Side-chain substitutions in a minibinder against a bacterial Fe-S metabolism associated domain-containing protein

Target sequence: MTFDEKIKEYKEHIEVLKDIDKLEVYQWLIGLGKKLTDDSLSETKHTEDNRVSRCQFDLFVDKEDNKFKAWSNAMIAAGYAYILVDIFNSMTEEEFMNTTVEDFKKMKLDEMLTMNRQTGFYQMIEMMLNKS

Starting binder, 94 residues: NEEEEEDINEGPEQKKKREKRVRKALRKAFKAAGAPMSVVEEVADKVIRIMNVVRKGGVKAIIRNYLEVAFDVAEEFGVLSDPQLDALREYIRQ

A model of the two together, with the target as the first chain:
Amino acid sequence: MTFDEKIKEYKEHIEVLKDIDKLEVYQWLIGLGKKLTDDSLSETKHTEDNRVSRCQFDLFVDKEDNKFKAWSNAMIAAGYAYILVDIFNSMTEEEFMNTTVEDFKKMKLDEMLTMNRQTGFYQMIEMMLNKS
Amino acid sequence: NEEEEEDINEGPEQKKKREKRVRKALRKAFKAAGAPMSVVEEVADKVIRIMNVVRKGGVKAIIRNYLEVAFDVAEEFGVLSDPQLDALREYIRQ
Repeated sequence: MTFDEKIKEYKEHIEVLKDIDKLEVYQWLIGLGKKLTDDSLSETKHTEDNRVSRCQFDLFVDKEDNKFKAWSNAMIAAGYAYILVDIFNSMTEEEFMNTTVEDFKKMKLDEMLTMNRQTGFYQMIEMMLNKS
Repeated sequence: NEEEEEDINEGPEQKKKREKRVRKALRKAFKAAGAPMSVVEEVADKVIRIMNVVRKGGVKAIIRNYLEVAFDVAEEFGVLSDPQLDALREYIRQ
């Protein structure tokens, strides 16, 4: 599945759930956070350098074994972290090099989140874009 | 096959125990945050609805999960002020 197709699928799913009930989005994110724990970031990498400091609770992101991984102690944050990990790991090297934070803002995936969560969400994106 | 950890078969009696636990935890946390009790019952109803799974762990870990979701619900529906949200966050981090 291409990066663009994955983005389109996430956007469409968010829109469908929001049309039903905002709480359906939250239930979906909690489920995605469970998938994050199946292959989460190793505890040795839960360091301040890897912390998404704007997240209300603990959230860490780094690369392990040439792929992005994350961990959070909060269920909603784990959910959006799963989405970002899934998207970033689907990128080709060219897509990774050419994608910016502004491109992510145009995708409007943050509509699934409250305002306070959006700051941590975009900080995580910036951190991931700056990892090599 | 991996063992299913979140969707535990829940009978009517266990559902009542879970709801009681959630409401008790939210009342205590919201009181500490200076939130009105009418708000706590509204948030609890939403948390109970969306947390249809039970995670493994001790009682403290389970309560923390409920409180973290309650924080998000309270923020989403605008039922707590920023200072109240800050106080609730601090309570949860203890």

The site combines hydrophobic target residues (L23, Y26, I30, F57, M75) with charged ones (D21, K22, K34, R117) and polar ones (Q56, T114, N116). The binder meets it mainly with its second and third helices. All structures and effects on binding here are computed, not measured. Each design is compared with the baseline, the best design so far.

Design 1. For the N9V and V59M variant, we'd expect stronger binding than the starting binder's. Neither position, in a loop and helix 3 respectively, holds a steady target contact before or after, so contacts do not explain the gain. Both substitutions enter the baseline.

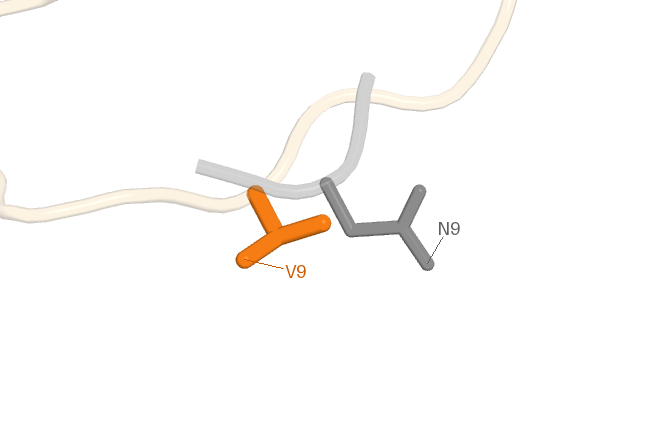
N9V, with the old binder overlaid on the new pose, old side chain gray and new orange; target residues, blue in close-ups, are too distant to appear. Only one of the repeated predictions is pictured each time, with dashes for its possible hydrogen bonds; the text goes by what most predictions agree on, which may be fewer bonds.

Design 2. The N65M and E68K variant is predicted to associate about as readily as the baseline. In helix 3, M65 keeps the asparagine's packing on target M75. K68 still lies against target F57 and A74 and adds a backbone hydrogen bond to target N73. The packing survives the charge reversal, but neither substitution is kept.

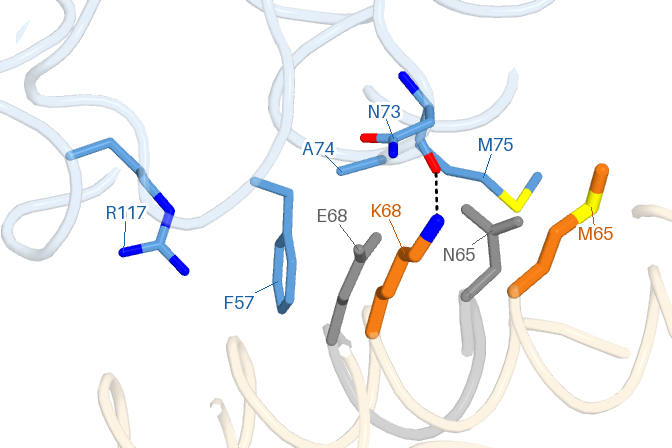
E68K and N65M beside target F57, N73, A74, M75 and R117.

Design 3. When R27E and F71I are applied, the modelled interaction strengthens. Position 27, in helix 1, stays off the interface, while I71 in helix 3 gives up the phenylalanine's contacts with target Q56 and N116. Binder E68, however, gains a salt bridge to target R117 and hydrogen bonds to the backbone of target M75 and I76. Removing the ring may let the helix settle differently, though neither substitution is tested alone. Both are kept.

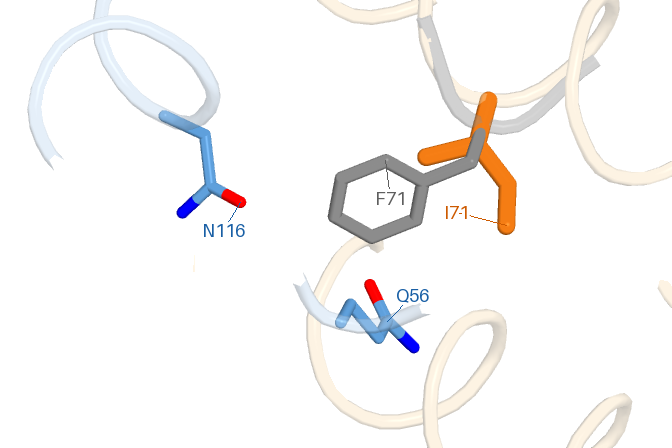
F71I near target Q56 and N116.

Design 4. Modelling K46S suggests poorer binding. The lysine in helix 2 rests against target L23, which serine only grazes. Lysine's long hydrocarbon stem probably provides cover that a short polar group cannot. The baseline stands.

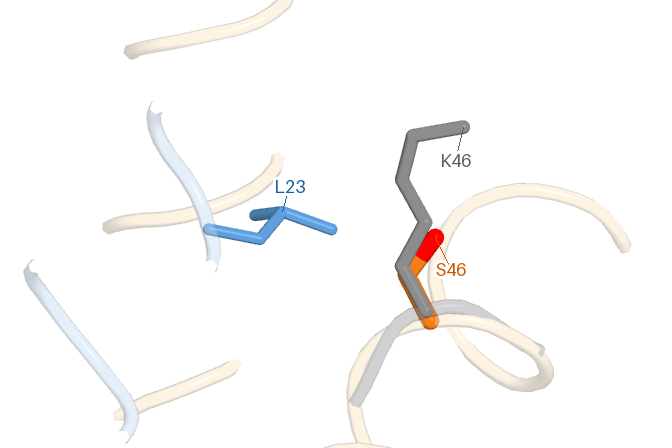
K46S beside target L23.

Design 5. Carrying R49K and I50Q, the binder forms a much weaker predicted interaction. In helix 2, K49 loses the arginine's salt bridge to target D21 despite keeping its charge. Q50 still meets target L23, now with a polar side chain, but loses the packing on target Q27. The pose shifts, and either substitution could be responsible. Both are dropped.

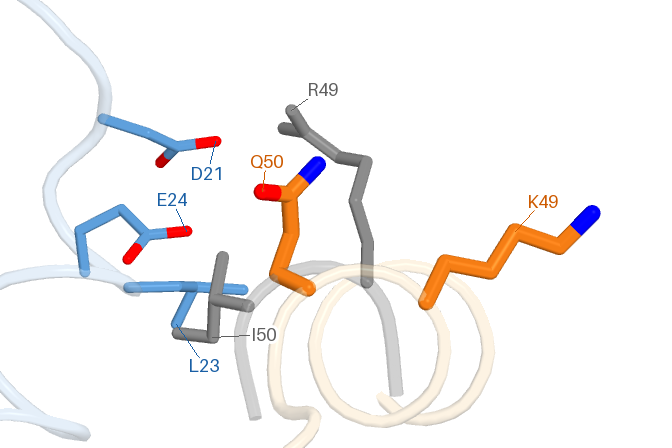
I50Q and R49K near target D21, L23 and E24, with the old binder overlaid on the new pose.

Design 6. For F77M, we'd expect weaker binding than the baseline's. The ring in helix 3 lies against target K22 and L23, whereas methionine makes no lasting contact. Hydrophobicity alone seems insufficient without the right shape, and F77 stays.

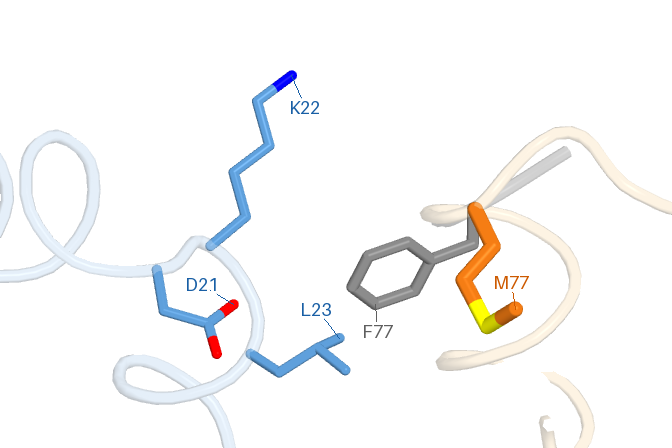
F77M beside target D21, K22 and L23.

Design 7. The E75R variant is predicted to associate far less readily. The glutamate in helix 3 hydrogen-bonds to target T114 and the backbone of target N116. Arginine instead bonds to the backbone of target T114 and M115, and binder E68 loses its salt bridge to target R117. A long, positive side chain plausibly disturbs this corner, so E75 stays.

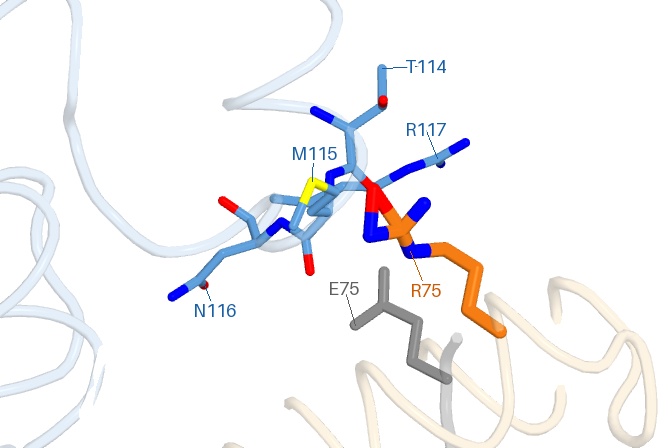
E75R beside target T114, M115, N116 and R117.

Design 8. With E6Q and E75I applied, predicted binding weakens. Q6, in strand 1, loses a hydrogen bond to target T37 and only brushes target K34. I75 packs against target T114 and N116, but its side chain cannot hydrogen-bond. This fits a preference for glutamate at 75, although E6Q may share the cost. Neither is kept.

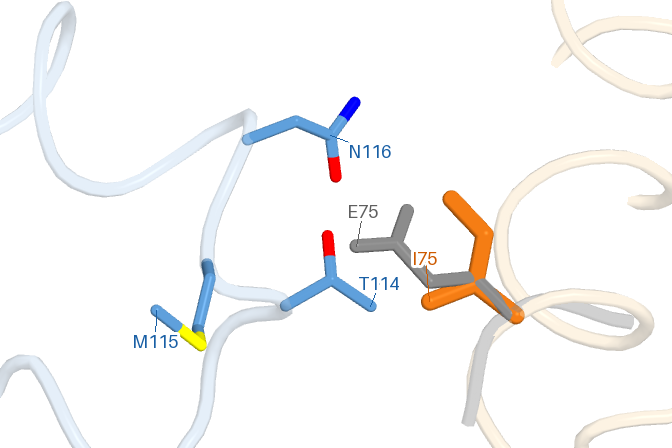
E75I beside target T114, M115 and N116.

Design 9. Modelling R55Q and D72T suggests poorer binding. In strand 2, Q55 keeps contact with target M75 but loses a hydrogen bond to the backbone of target S72. In helix 3, T72 trades a salt bridge with target R117 for packing on target Y26 and I76. Either lost polar contact could matter, and both substitutions are dropped.

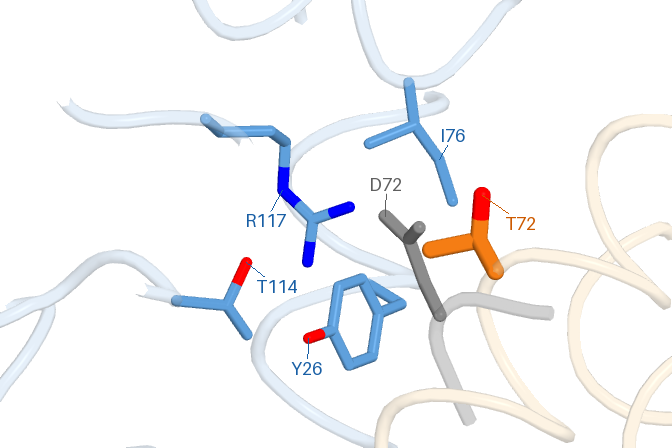
D72T among target Y26, I76, T114 and R117.

Design 10. Carrying I50P and E68M, the binder has a far weaker predicted interaction, with no reliable placement on the target. Proline replaces the isoleucine covering target L23 and Q27 and may distort helix 2. Methionine cannot make the glutamate's salt bridge to target R117 or its bonds to the target backbone. These effects cannot be separated, and the baseline stands.

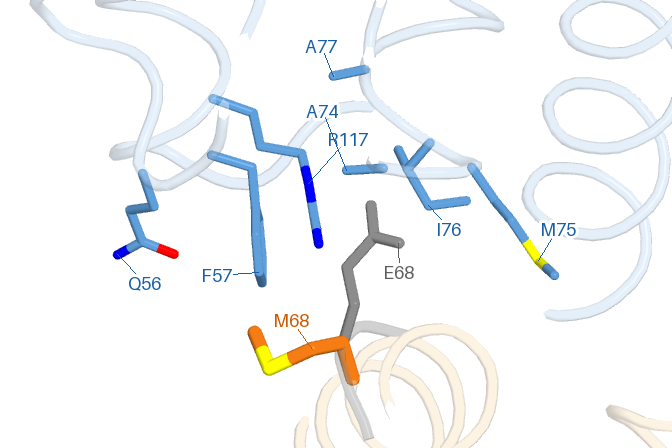
E68M with target F57, A74, M75, I76 and R117.

Design 11. For V73P and R89E, we'd expect much weaker binding, and the modelled pose is uncertain. Binder V73 packs on target L23 from within helix 3, where proline would interrupt backbone hydrogen bonding. R89E reverses the charge of a helix 4 residue that contacts target Q56 and N116. Either could be disruptive, and neither is kept.

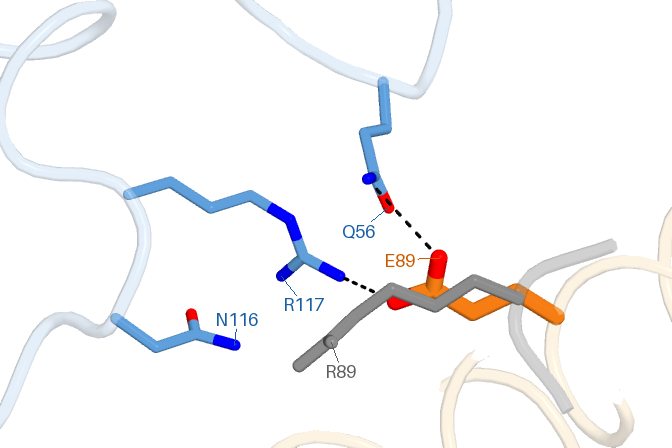
R89E with target Q56, N116 and R117.

Design 12. The E6Y variant is predicted to associate more readily than the baseline. It exchanges a hydrogen bond to target T37 for packing across target G33, K34, T37 and M75. Glycine's lack of a side chain probably leaves room for the flat ring. This single substitution is kept.

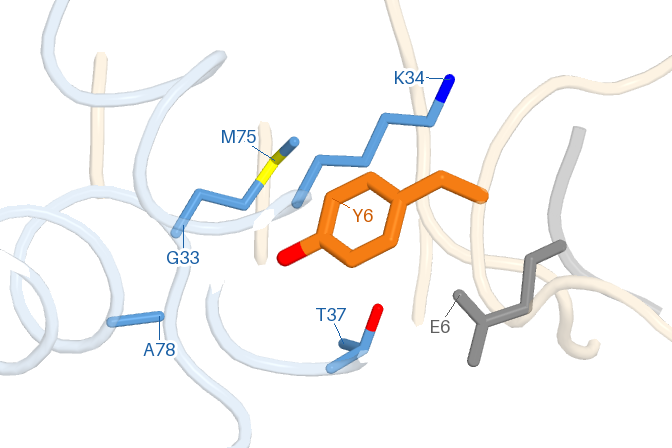
E6Y against target G33, K34, T37, M75 and A78.

Design 13. When A32L and N52E are applied, predicted binding weakens sharply. Position 32, in helix 1, stays away from the target. The loop residue N52 lightly touches target Q27 and I30, while E52 forms a salt bridge with target K34. However, binder Y6 loses contact with target T37 and M75. The new ion pair may displace that ring, or leucine may strain the binder's fold. Both are dropped.

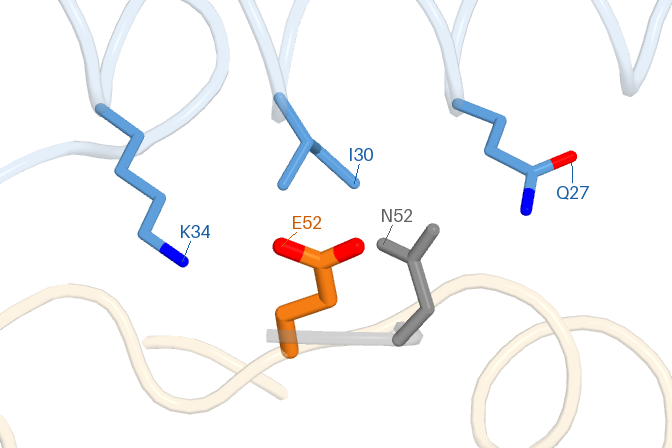
N52E near target Q27, I30 and K34.

Design 14. Modelling V54I suggests essentially unchanged binding. In strand 2, valine and the slightly larger isoleucine both only skim target M75. The baseline stands.

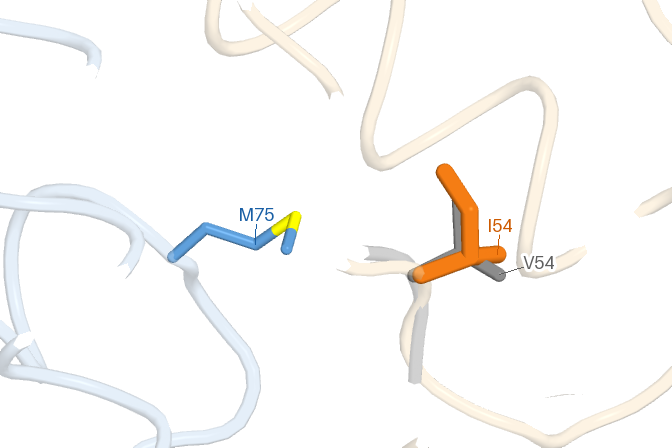
V54I beside target M75.

Design 15. Carrying E5S and K46R, the binder forms a weaker predicted interaction. S5, in a loop, loses the glutamate's packing on target T37, while R46 meets target L23 as lysine does. The contacts point toward position 5, without clearing the arginine. Neither is kept.

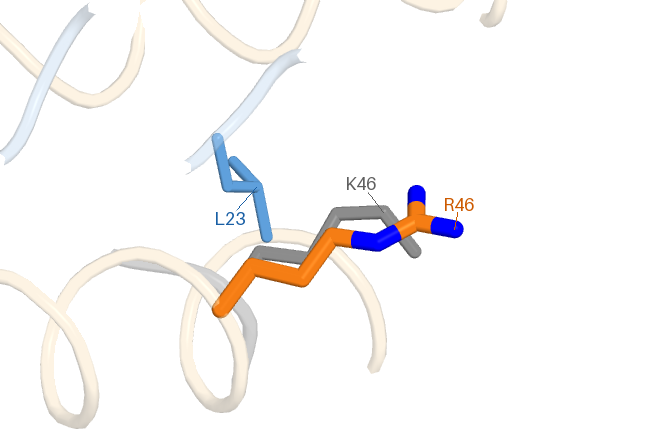
K46R beside target L23.

Design 16. For D7E and V54I together, we'd expect stronger binding. Position 7, in strand 1, has no steady target contact with either acid. I54 now packs on target M75, and binder R55 gains a hydrogen bond to the backbone of target N73. Since V54I alone makes little difference, the gain appears to need D7E, perhaps through an adjustment of the strands. Both are kept.

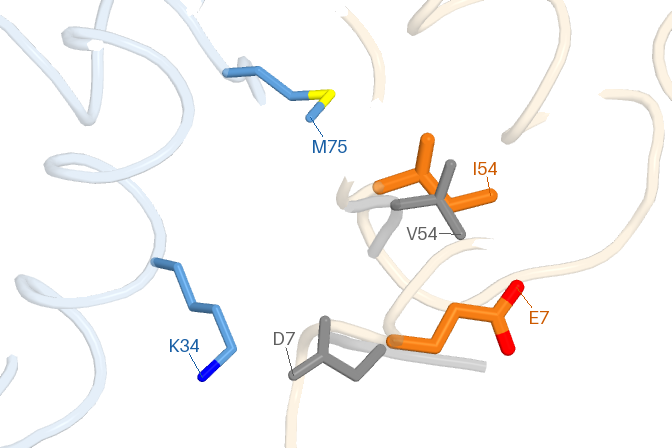
V54I and D7E near target K34 and M75.

Design 17. The L85I and R89W variant is predicted to associate more readily. In helix 4, I85 comes just within reach of target N116. W89 gives up the arginine's hydrogen bonds but spreads across target Q56, F57 and R117, while binder D72 and E75 gain hydrogen bonds to target T114 and N116, respectively. The broad ring is the likelier contributor, though it is not tested alone. Both are kept.

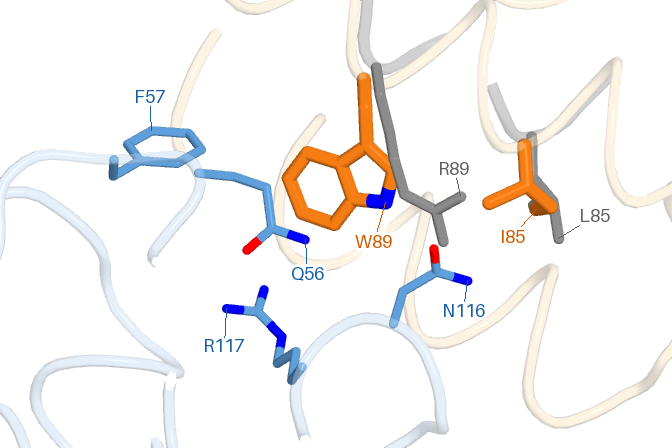
R89W and L85I beside target Q56, F57, N116 and R117.

Design 18. With I92M applied, predicted binding stays about the same. Both side chains pack on target F57 from helix 4, suggesting some tolerance of shape. I92 stays.

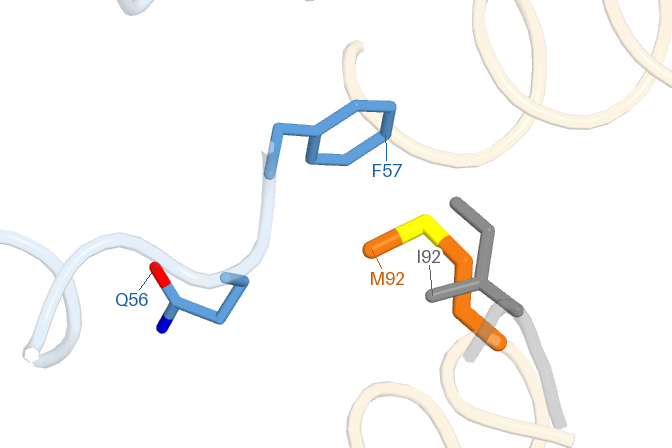
I92M near target Q56 and F57.

Design 19. Modelling R55W and F77Y suggests much poorer binding. W55 loses the hydrogen bond to target S72 and lies across target G33, K34, M75 and A78, while binder Y6 loses target G33 and T37. The two rings may compete for one surface. Y77 gains a hydrogen bond to target D21 but leaves target L23, another possible cost. Both are dropped.

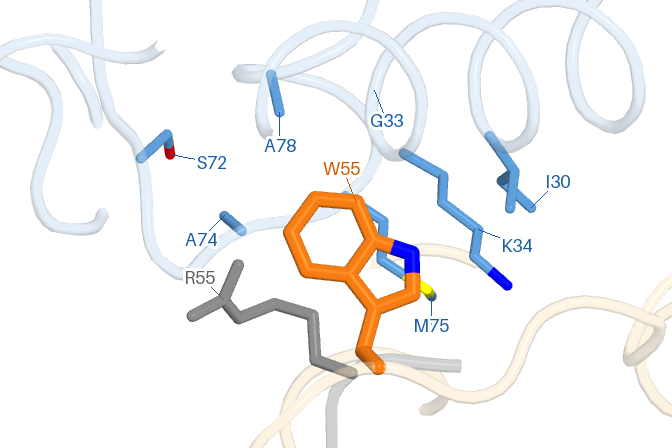
R55W among target I30, G33, K34, S72, M75 and A78.

The best overall is design 17, which carries E6Y, D7E, N9V, R27E, V54I, V59M, F71I, L85I and R89W. Its interface is confidently modelled, and its predicted binding is far stronger than the starting binder's.

Final sequence: NEEEEYEIVEGPEQKKKREKRVRKALEKAFKAAGAPMSVVEEVADKVIRIMNVIRKGGMKAIIRNYLEVAIDVAEEFGVLSDPQIDALWEYIRQ

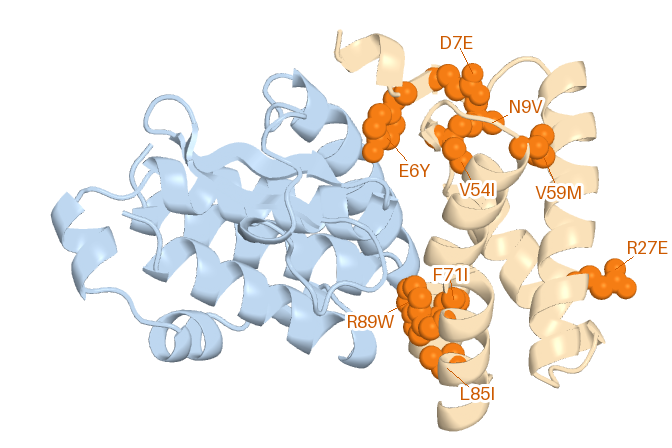
The final complex, target pale blue and binder pale orange, with side chains that differ from the start as orange spheres.

The predictions favor a binder that covers the target's hydrophobic patches while meeting its polar groups. Target L23 is covered by binder K46, I50, V73 and F77, with single substitutions supporting a long side chain at 46 and a ring at 77. Target G33, K34 and T37 suit tyrosine at binder position 6. Target F57 accepts isoleucine or methionine at 92 and, on less direct evidence, tryptophan at 89.

Target T114, N116 and R117 pair with the binder's acidic E68, D72 and E75. The case is clearest at 75, since lysine at 68 is tolerated in an early pair. Arginines at binder positions 49 and 55 supply a salt bridge to target D21 and a hydrogen bond to the backbone of target S72.

The models disfavor arginine at 75, serine at 46 and methionine at 77. Paired substitutions also caution against proline in the contacting helices and against new contacts that come at the expense of binder Y6.